# Design review: a minibinder for an HxlR-type helix-turn-helix protein

A proline, the second of two in a row, marks a loop at one side of the binding site on this target, an HTH hxlR-type domain-containing protein from Bacillota. Helices and strands supply the rest of the surface facing the 65-residue minibinder. All structures and binding effects here are computed, not measured.

Target sequence: MSGNYDFNCNLAQTLNIVEDKWTLLVLHRIFNGKNTYKGLQDALAPIPTNILSKRIKTLEENGLIKAQLYSEHPPRYEYILTEKGMDFRHVFNAIIIWSNKYLDGCNKNVKHEKCEANVEIKYYCKSCNELVEDITIK

Starting binder: MIENFVEAMEKAGVPKEIAKDLAYDYKDDEDDYGEFYGTLVRESGVDNDDEFAEAFADAYYRYLQ

Here is the predicted structure of the unmutated complex.
Amino acid sequence: MSGNYDFNCNLAQTLNIVEDKWTLLVLHRIFNGKNTYKGLQDALAPIPTNILSKRIKTLEENGLIKAQLYSEHPPRYEYILTEKGMDFRHVFNAIIIWSNKYLDGCNKNVKHEKCEANVEIKYYCKSCNELVEDITIK
Amino acid sequence: MIENFVEAMEKAGVPKEIAKDLAYDYKDDEDDYGEFYGTLVRESGVDNDDEFAEAFADAYYRYLQ
Repeated sequence: MSGNYDFNCNLAQTLNIVEDKWTLLVLHRIFNGKNTYKGLQDALAPIPTNILSKRIKTLEENGLIKAQLYSEHPPRYEYILTEKGMDFRHVFNAIIIWSNKYLDGCNKNVKHEKCEANVEIKYYCKSCNELVEDITIK
Repeated sequence: MIENFVEAMEKAGVPKEIAKDLAYDYKDDEDDYGEFYGTLVRESGVDNDDEFAEAFADAYYRYLQ
């Protein structure tokens, strides 16, 4: 009988990658276009140099980003989201929506680019071709 | 003095050629300090711990500035 869930593995494995706040913040800055070392350092000041390097390595080792050389002298890298890394945007969007609603001082919103309205999270079932609210983890 | 920097980095685990090439490329712009550090760790594979960070800073400011 496999009626028990395994979401502890999902959460635990995700936290092994992003439990340090710098790791999640670095990934978010890359998502938002700060994809060079200098751009990340400036956006996350006063992050220590060795910490930034460690967090970039963590994201790279877990397949969320890849490094691409864009200068040879000096060698400089830009960090490109993988498909795996880009899909983490859904987690960021959920965090932003939740924190905007419940946490004081969290004023960022997830917006529809075309009309600038705030967006909501809805669940769509492809098999039923409809929006659904009664969902479960199995 | 790049040769002294290279010697210090080699003692800290950085291959001599990597330390030399990166020092020539990065030494002239102090605004590149963080990227120099990160690139050196990336290309050498050295353990990026507090001891290495201190060794790099000491060698950088003693021999390249």

Each step edits the running best, initially the starting binder.

## Step 1

Following aspartate 25 to leucine and arginine 42 to glycine, the binder is predicted to bind far more weakly. Its Asp25 hydrogen-bonds to target His73, and its Arg42 forms a salt bridge with target Glu60. Neither replacement offers that chemistry, but the variant cannot be placed reliably, and the two effects cannot be separated.

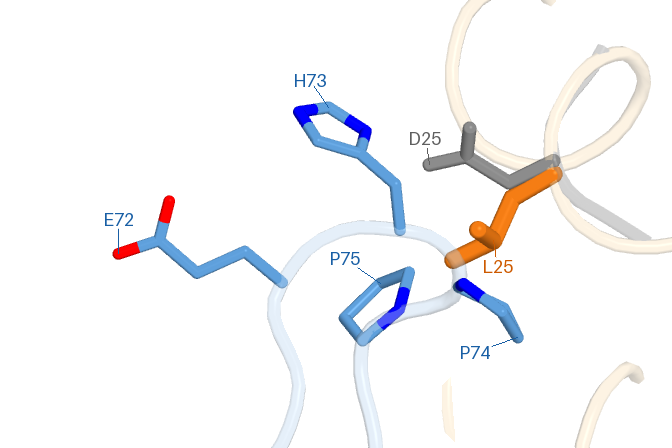
Aspartate 25 to leucine, overlaid on the earlier pose, with the old side chain gray, the new one orange, and target His73, Pro74 and Pro75 blue. Throughout, dashed lines are the polar contacts of just the one model drawn; the text counts only contacts that most of the models share.

## Step 2

For predicted binding, glycine 38 to serine with leucine 40 to isoleucine is beneficial. Where glycine only grazes the target, serine rests against target Tyr37 and hydrogen-bonds to Ser53. Binder position 40 makes no lasting contact either way, so serine is the likelier contributor, though it is not tested alone. Both edits carry forward.

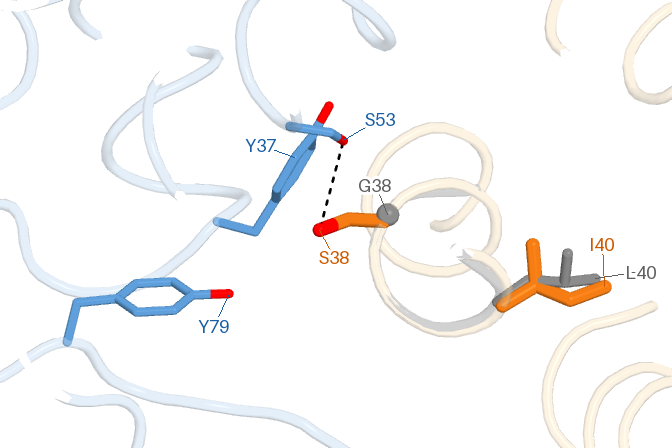
Glycine 38 to serine and leucine 40 to isoleucine, with target Tyr37, Ser53 and Tyr79.

## Step 3

With glutamate 43 to histidine, modelled binding comes out stronger than for the running best. Histidine keeps the hydrogen bond to target Tyr77 and adds contact with Pro75. A flat ring suits proline's nonpolar surface, which plausibly explains the gain. The edit is kept.

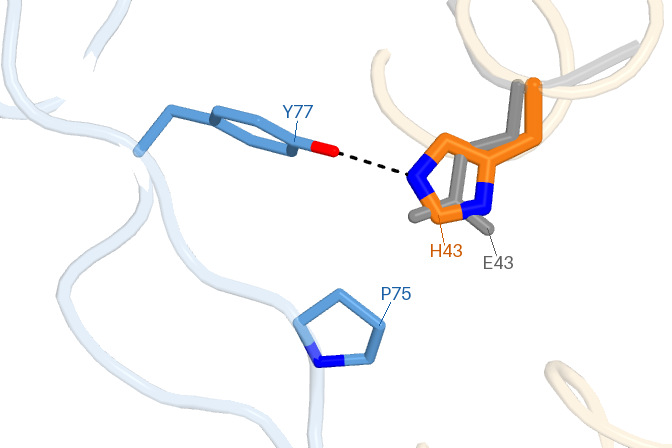
Glutamate 43 to histidine, with target Pro75 and Tyr77.

## Step 4

With tyrosine 26 to glutamine and arginine 42 to proline, the binder is expected to bind far less tightly. No dependable bound arrangement emerges. The edits remove a ring that lies on target Pro74 and Pro75, and the charge paired with target Glu60. Proline may also distort the binder's third helix.

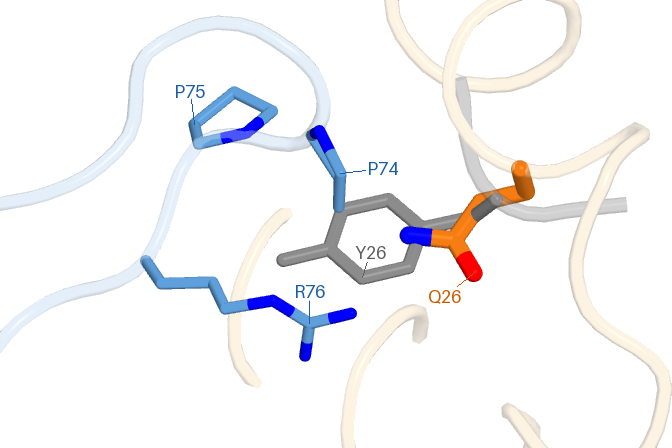
Tyrosine 26 to glutamine, overlaid on the earlier pose, with target Pro74, Pro75 and Arg76.

## Step 5

Following aspartate 25 to glutamate and tyrosine 33 to phenylalanine, predicted binding is weaker. Glutamate retains the hydrogen bond to target His73 and the loop packing, while phenylalanine still meets target Thr49. The contacts do not explain the decline.

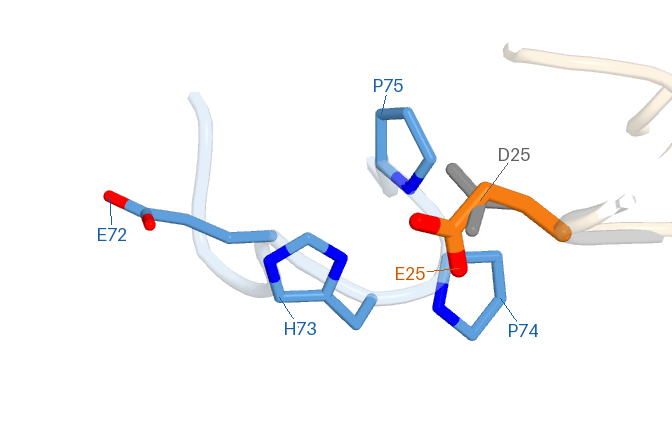
Aspartate 25 to glutamate, with target His73, Pro74 and Pro75.

## Step 6

For computed binding, arginine 42 to lysine is highly detrimental. Lysine still pairs with target Glu60 and lies against Tyr77, so positive charge alone appears insufficient. Arginine's flat guanidinium group may offer better hydrogen-bond geometry and a better fit to the aromatic ring.

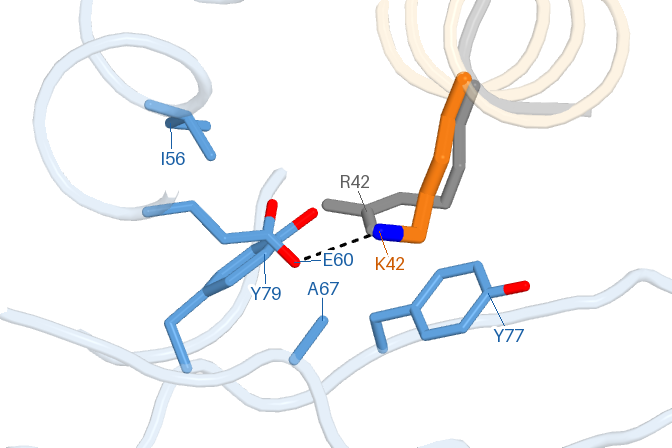
Arginine 42 to lysine, with target Glu60, Tyr77 and Tyr79.

## Step 7

With tyrosine 37 to serine, predicted binding comes out about equal to the running best. The binder gives up the ring's packing on target Asn50 and Ser53, along with its Tyr33 contact to target Thr49 and its Asn48 bond to target Asn50. These contacts seem to contribute little. The edit is not kept.

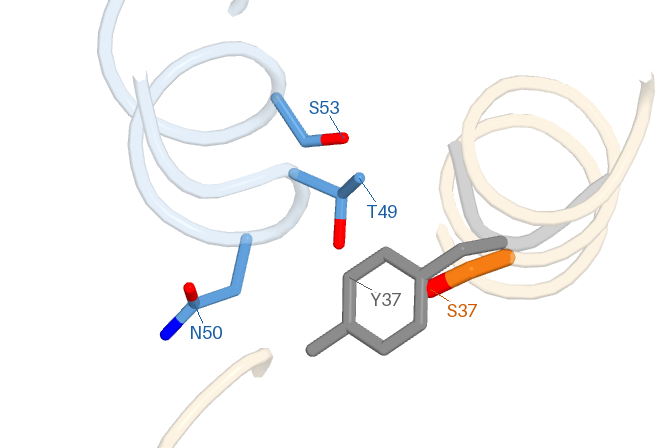
Tyrosine 37 to serine, with target Thr49, Asn50 and Ser53.

## Step 8

With tyrosine 33 to glutamine and serine 38 to glutamine, the binder is expected to bind less tightly. Its Gln38 hydrogen-bonds to target Ser53 and Tyr79, but its Gln33 lets go of target Thr49. Binder Glu35 also loses its salt bridge to target Arg76, which picks up binder Asp29. The new polar contacts apparently fail to repay the rearrangement.

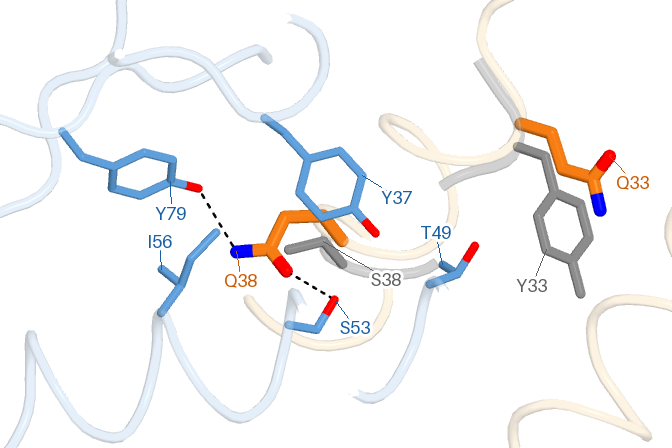
Serine 38 to glutamine and tyrosine 33 to glutamine, with target Tyr37, Thr49, Ser53 and Tyr79.

## Step 9

Following aspartate 32 to proline and glutamate 35 to tyrosine, the binder is modelled as binding far more weakly. Both original acids form salt bridges with target Arg76. Leaving that charge unpartnered is a plausible cause, as is backbone strain from proline, but the variant's placement is too uncertain to tell.

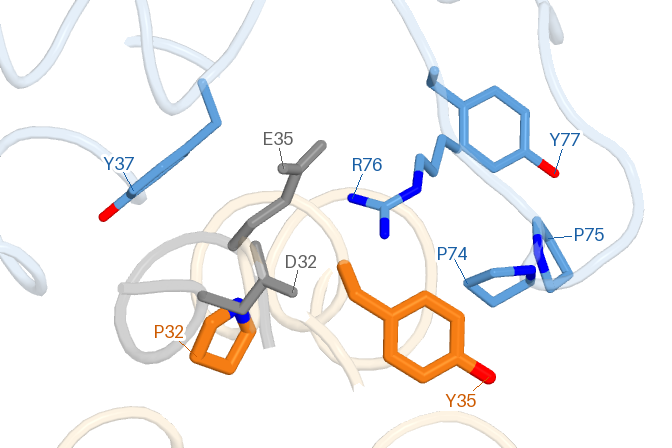
Glutamate 35 to tyrosine and aspartate 32 to proline, overlaid on the earlier pose, with target Tyr37 and Arg76.

## Step 10

For predicted binding, arginine 42 to alanine is severely detrimental. A methyl group reaches neither target Glu60 nor Tyr77, so the salt bridge and packing both vanish. Losing this arginine could by itself account for much of the drop in steps 1 and 4.

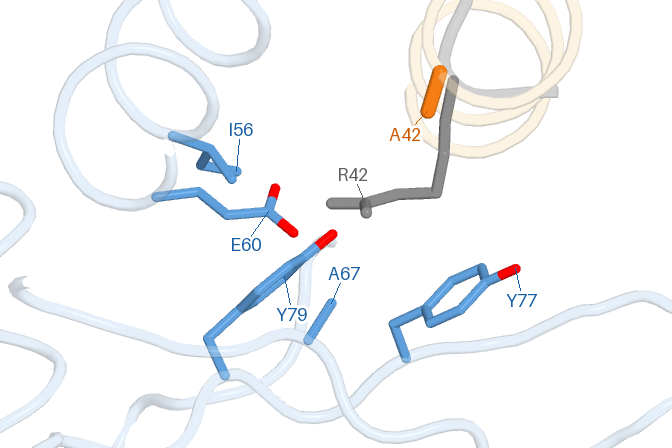
Arginine 42 to alanine, with target Glu60, Tyr77 and Tyr79.

## Step 11

With serine 38 to alanine and asparagine 48 to aspartate, computed binding comes out roughly level with the running best. Alanine still touches target Tyr37 but cannot hydrogen-bond to Ser53. Aspartate exchanges hydrogen bonds with target Asn50 and Lys54 for a salt bridge to Lys57. Gains and losses may cancel, and neither edit is kept.

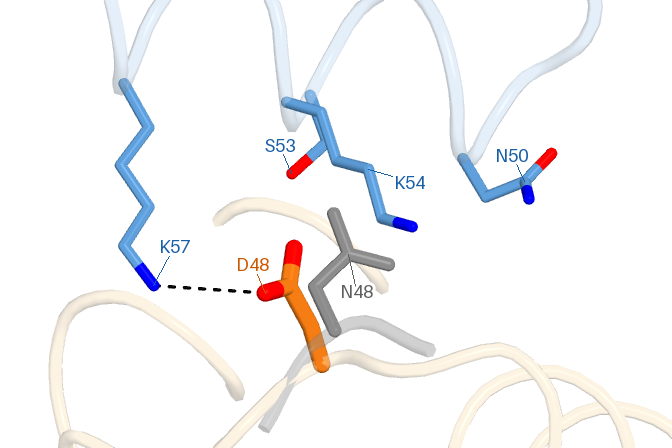
Asparagine 48 to aspartate, with target Asn50, Lys54 and Lys57.

## Step 12

With tyrosine 26 to phenylalanine and histidine 43 to glutamate, the binder is expected to bind less tightly. Phenylalanine still covers the target's proline pair but lacks the hydroxyl that bonds to the Pro75 backbone. Glutamate undoes step 3, giving up packing on that proline, so the hydroxyl's own value remains uncertain.

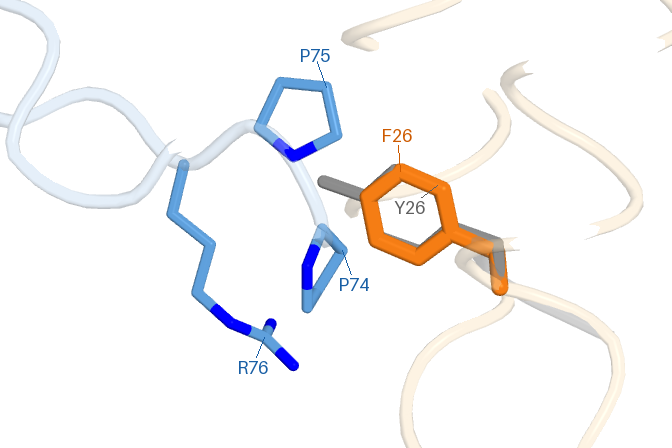
Tyrosine 26 to phenylalanine, with target Pro74, Pro75 and Arg76.

## Step 13

Following aspartate 32 to leucine and histidine 43 to tyrosine, predicted binding is far weaker. Tyrosine preserves the contacts with target Pro75 and Tyr77, whereas leucine forfeits the salt bridge to target Arg76. The lost charge is the likelier cause, although hydrogen bonds to target Tyr37 and Ser53 also disappear, and the larger ring could contribute.

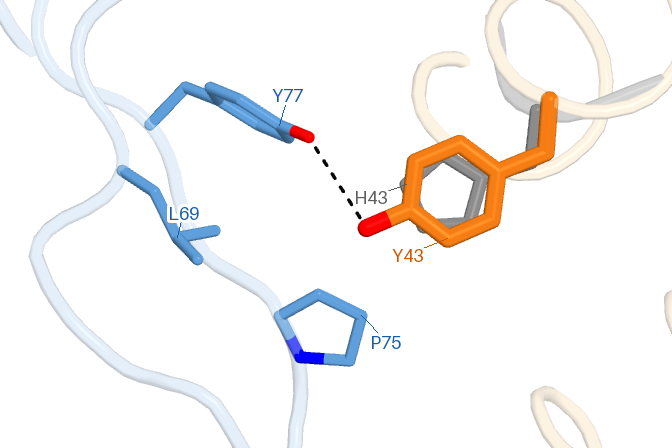
Histidine 43 to tyrosine, with target Leu69, Pro75 and Tyr77.

## Step 14

For modelled binding, aspartate 25 to threonine with aspartate 50 to phenylalanine is strongly detrimental. Binder Asp50 only brushes target Asn50, while binder Asp25 bonds to target His73, a role that neutral, branched threonine may fill poorly. Without a trustworthy model of the complex, either edit could be responsible.

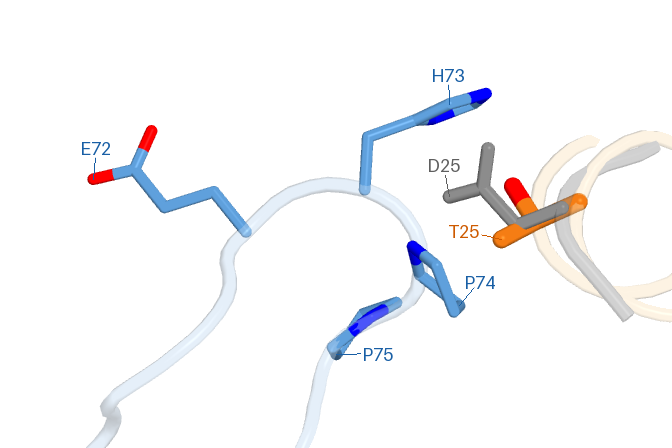
Aspartate 25 to threonine, overlaid on the earlier pose, with target His73, Pro74 and Pro75.

## Step 15

With tyrosine 37 to glutamate and asparagine 48 to glycine, predicted binding comes out about equal to the running best. Glutamate stays against target Asn50 and gains a hydrogen bond to Thr49, perhaps offsetting the bonds to target Asn50 and Lys54 that go with the asparagine. Both positions look tolerant, and the running best stands.

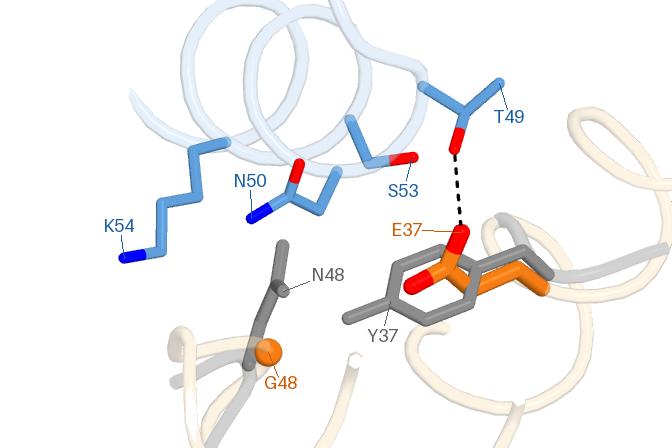
Tyrosine 37 to glutamate and asparagine 48 to glycine, with target Thr49, Asn50 and Lys54.

## Step 16

With valine 41 to threonine and asparagine 48 to glutamine, the binder is expected to bind more tightly. The longer amide leaves target Asn50, settles against Ser53, and hydrogen-bonds to that serine and the Lys54 backbone. Threonine only skims target Ser53, where valine has no stable contact, so glutamine may matter more, though neither is isolated. Binder Ser38 loses its bond to target Ser53, and binder Tyr26 its packing on target Pro75. Both edits carry forward.

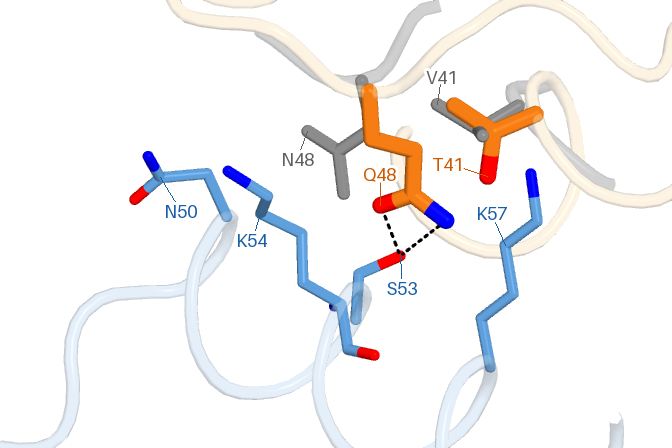
Asparagine 48 to glutamine and valine 41 to threonine, with target Asn50, Ser53 and Lys54.

## Step 17

Following glycine 34 to tyrosine, the binder is predicted to bind far more weakly. Glycine makes only glancing contact, whereas tyrosine presses on target Tyr37, Gln41 and Thr49. The added contacts do not explain the loss, but the helix may approach too closely here to hold a ring comfortably.

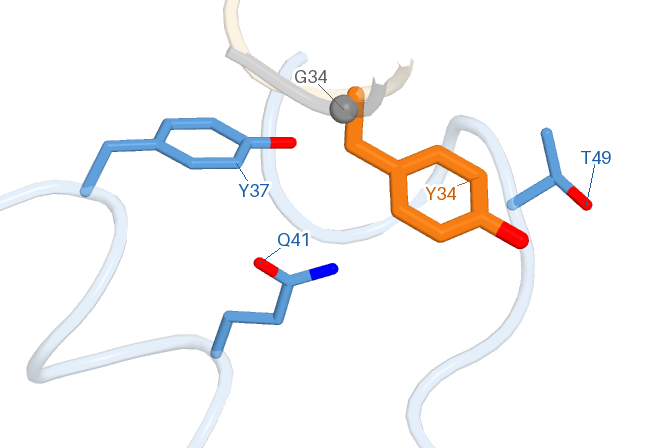
Glycine 34 to tyrosine, with target Tyr37, Gln41 and Thr49.

## Step 18

For computed binding, tyrosine 33 to phenylalanine with glycine 34 to tyrosine is highly detrimental. The new tyrosine meets the same target residues as in step 17, while phenylalanine loses target Thr49 and binder Glu35 leaves target Arg76 for the backbone of Tyr37 and Lys38. Bulk at position 34 is probably enough to explain the result.

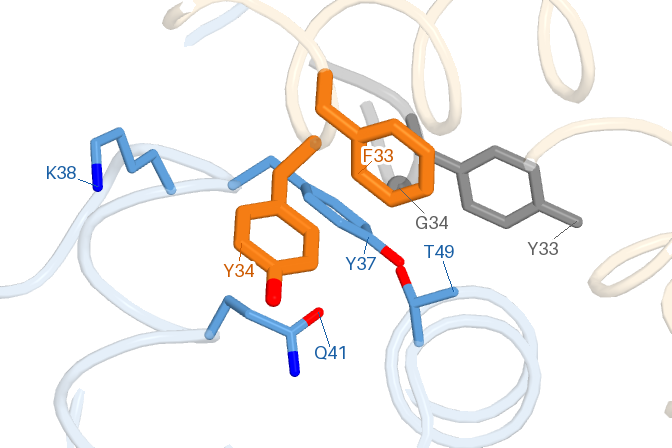
Glycine 34 to tyrosine and tyrosine 33 to phenylalanine, with target Tyr37, Lys38, Gln41 and Thr49.

## The final design

The best design comes from step 16 and is predicted to bind far more strongly than the start. It carries Ser38, Ile40, Thr41, His43 and Gln48.

Final binder: MIENFVEAMEKAGVPKEIAKDLAYDYKDDEDDYGEFYSTITRHSGVDQDDEFAEAFADAYYRYLQ

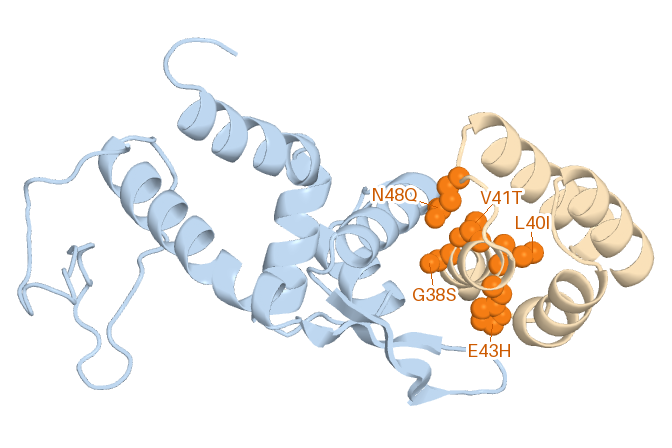
The final complex, with the target pale blue, the binder pale orange, and side chains that differ from the start as orange spheres.

## What this target wants

The predictions most clearly favor arginine at binder position 42, facing target Glu60 and Tyr77. Evidence from paired edits also supports acids at 32 and 35 for target Arg76, aspartate at 25 for target His73, and tyrosine at 26 beside the proline pair. Histidine outperforms glutamate at 43, joining the binder's untested Leu22 and Thr39 around target Pro75.

Near target Ser53, the favored binder combination is a small residue at 38, threonine at 41 and glutamine at 48, while position 37 tolerates smaller polar side chains. The predictions argue against a bulky ring in place of Gly34, against removing the acids that face target Arg76, and against replacing Arg42, even with lysine.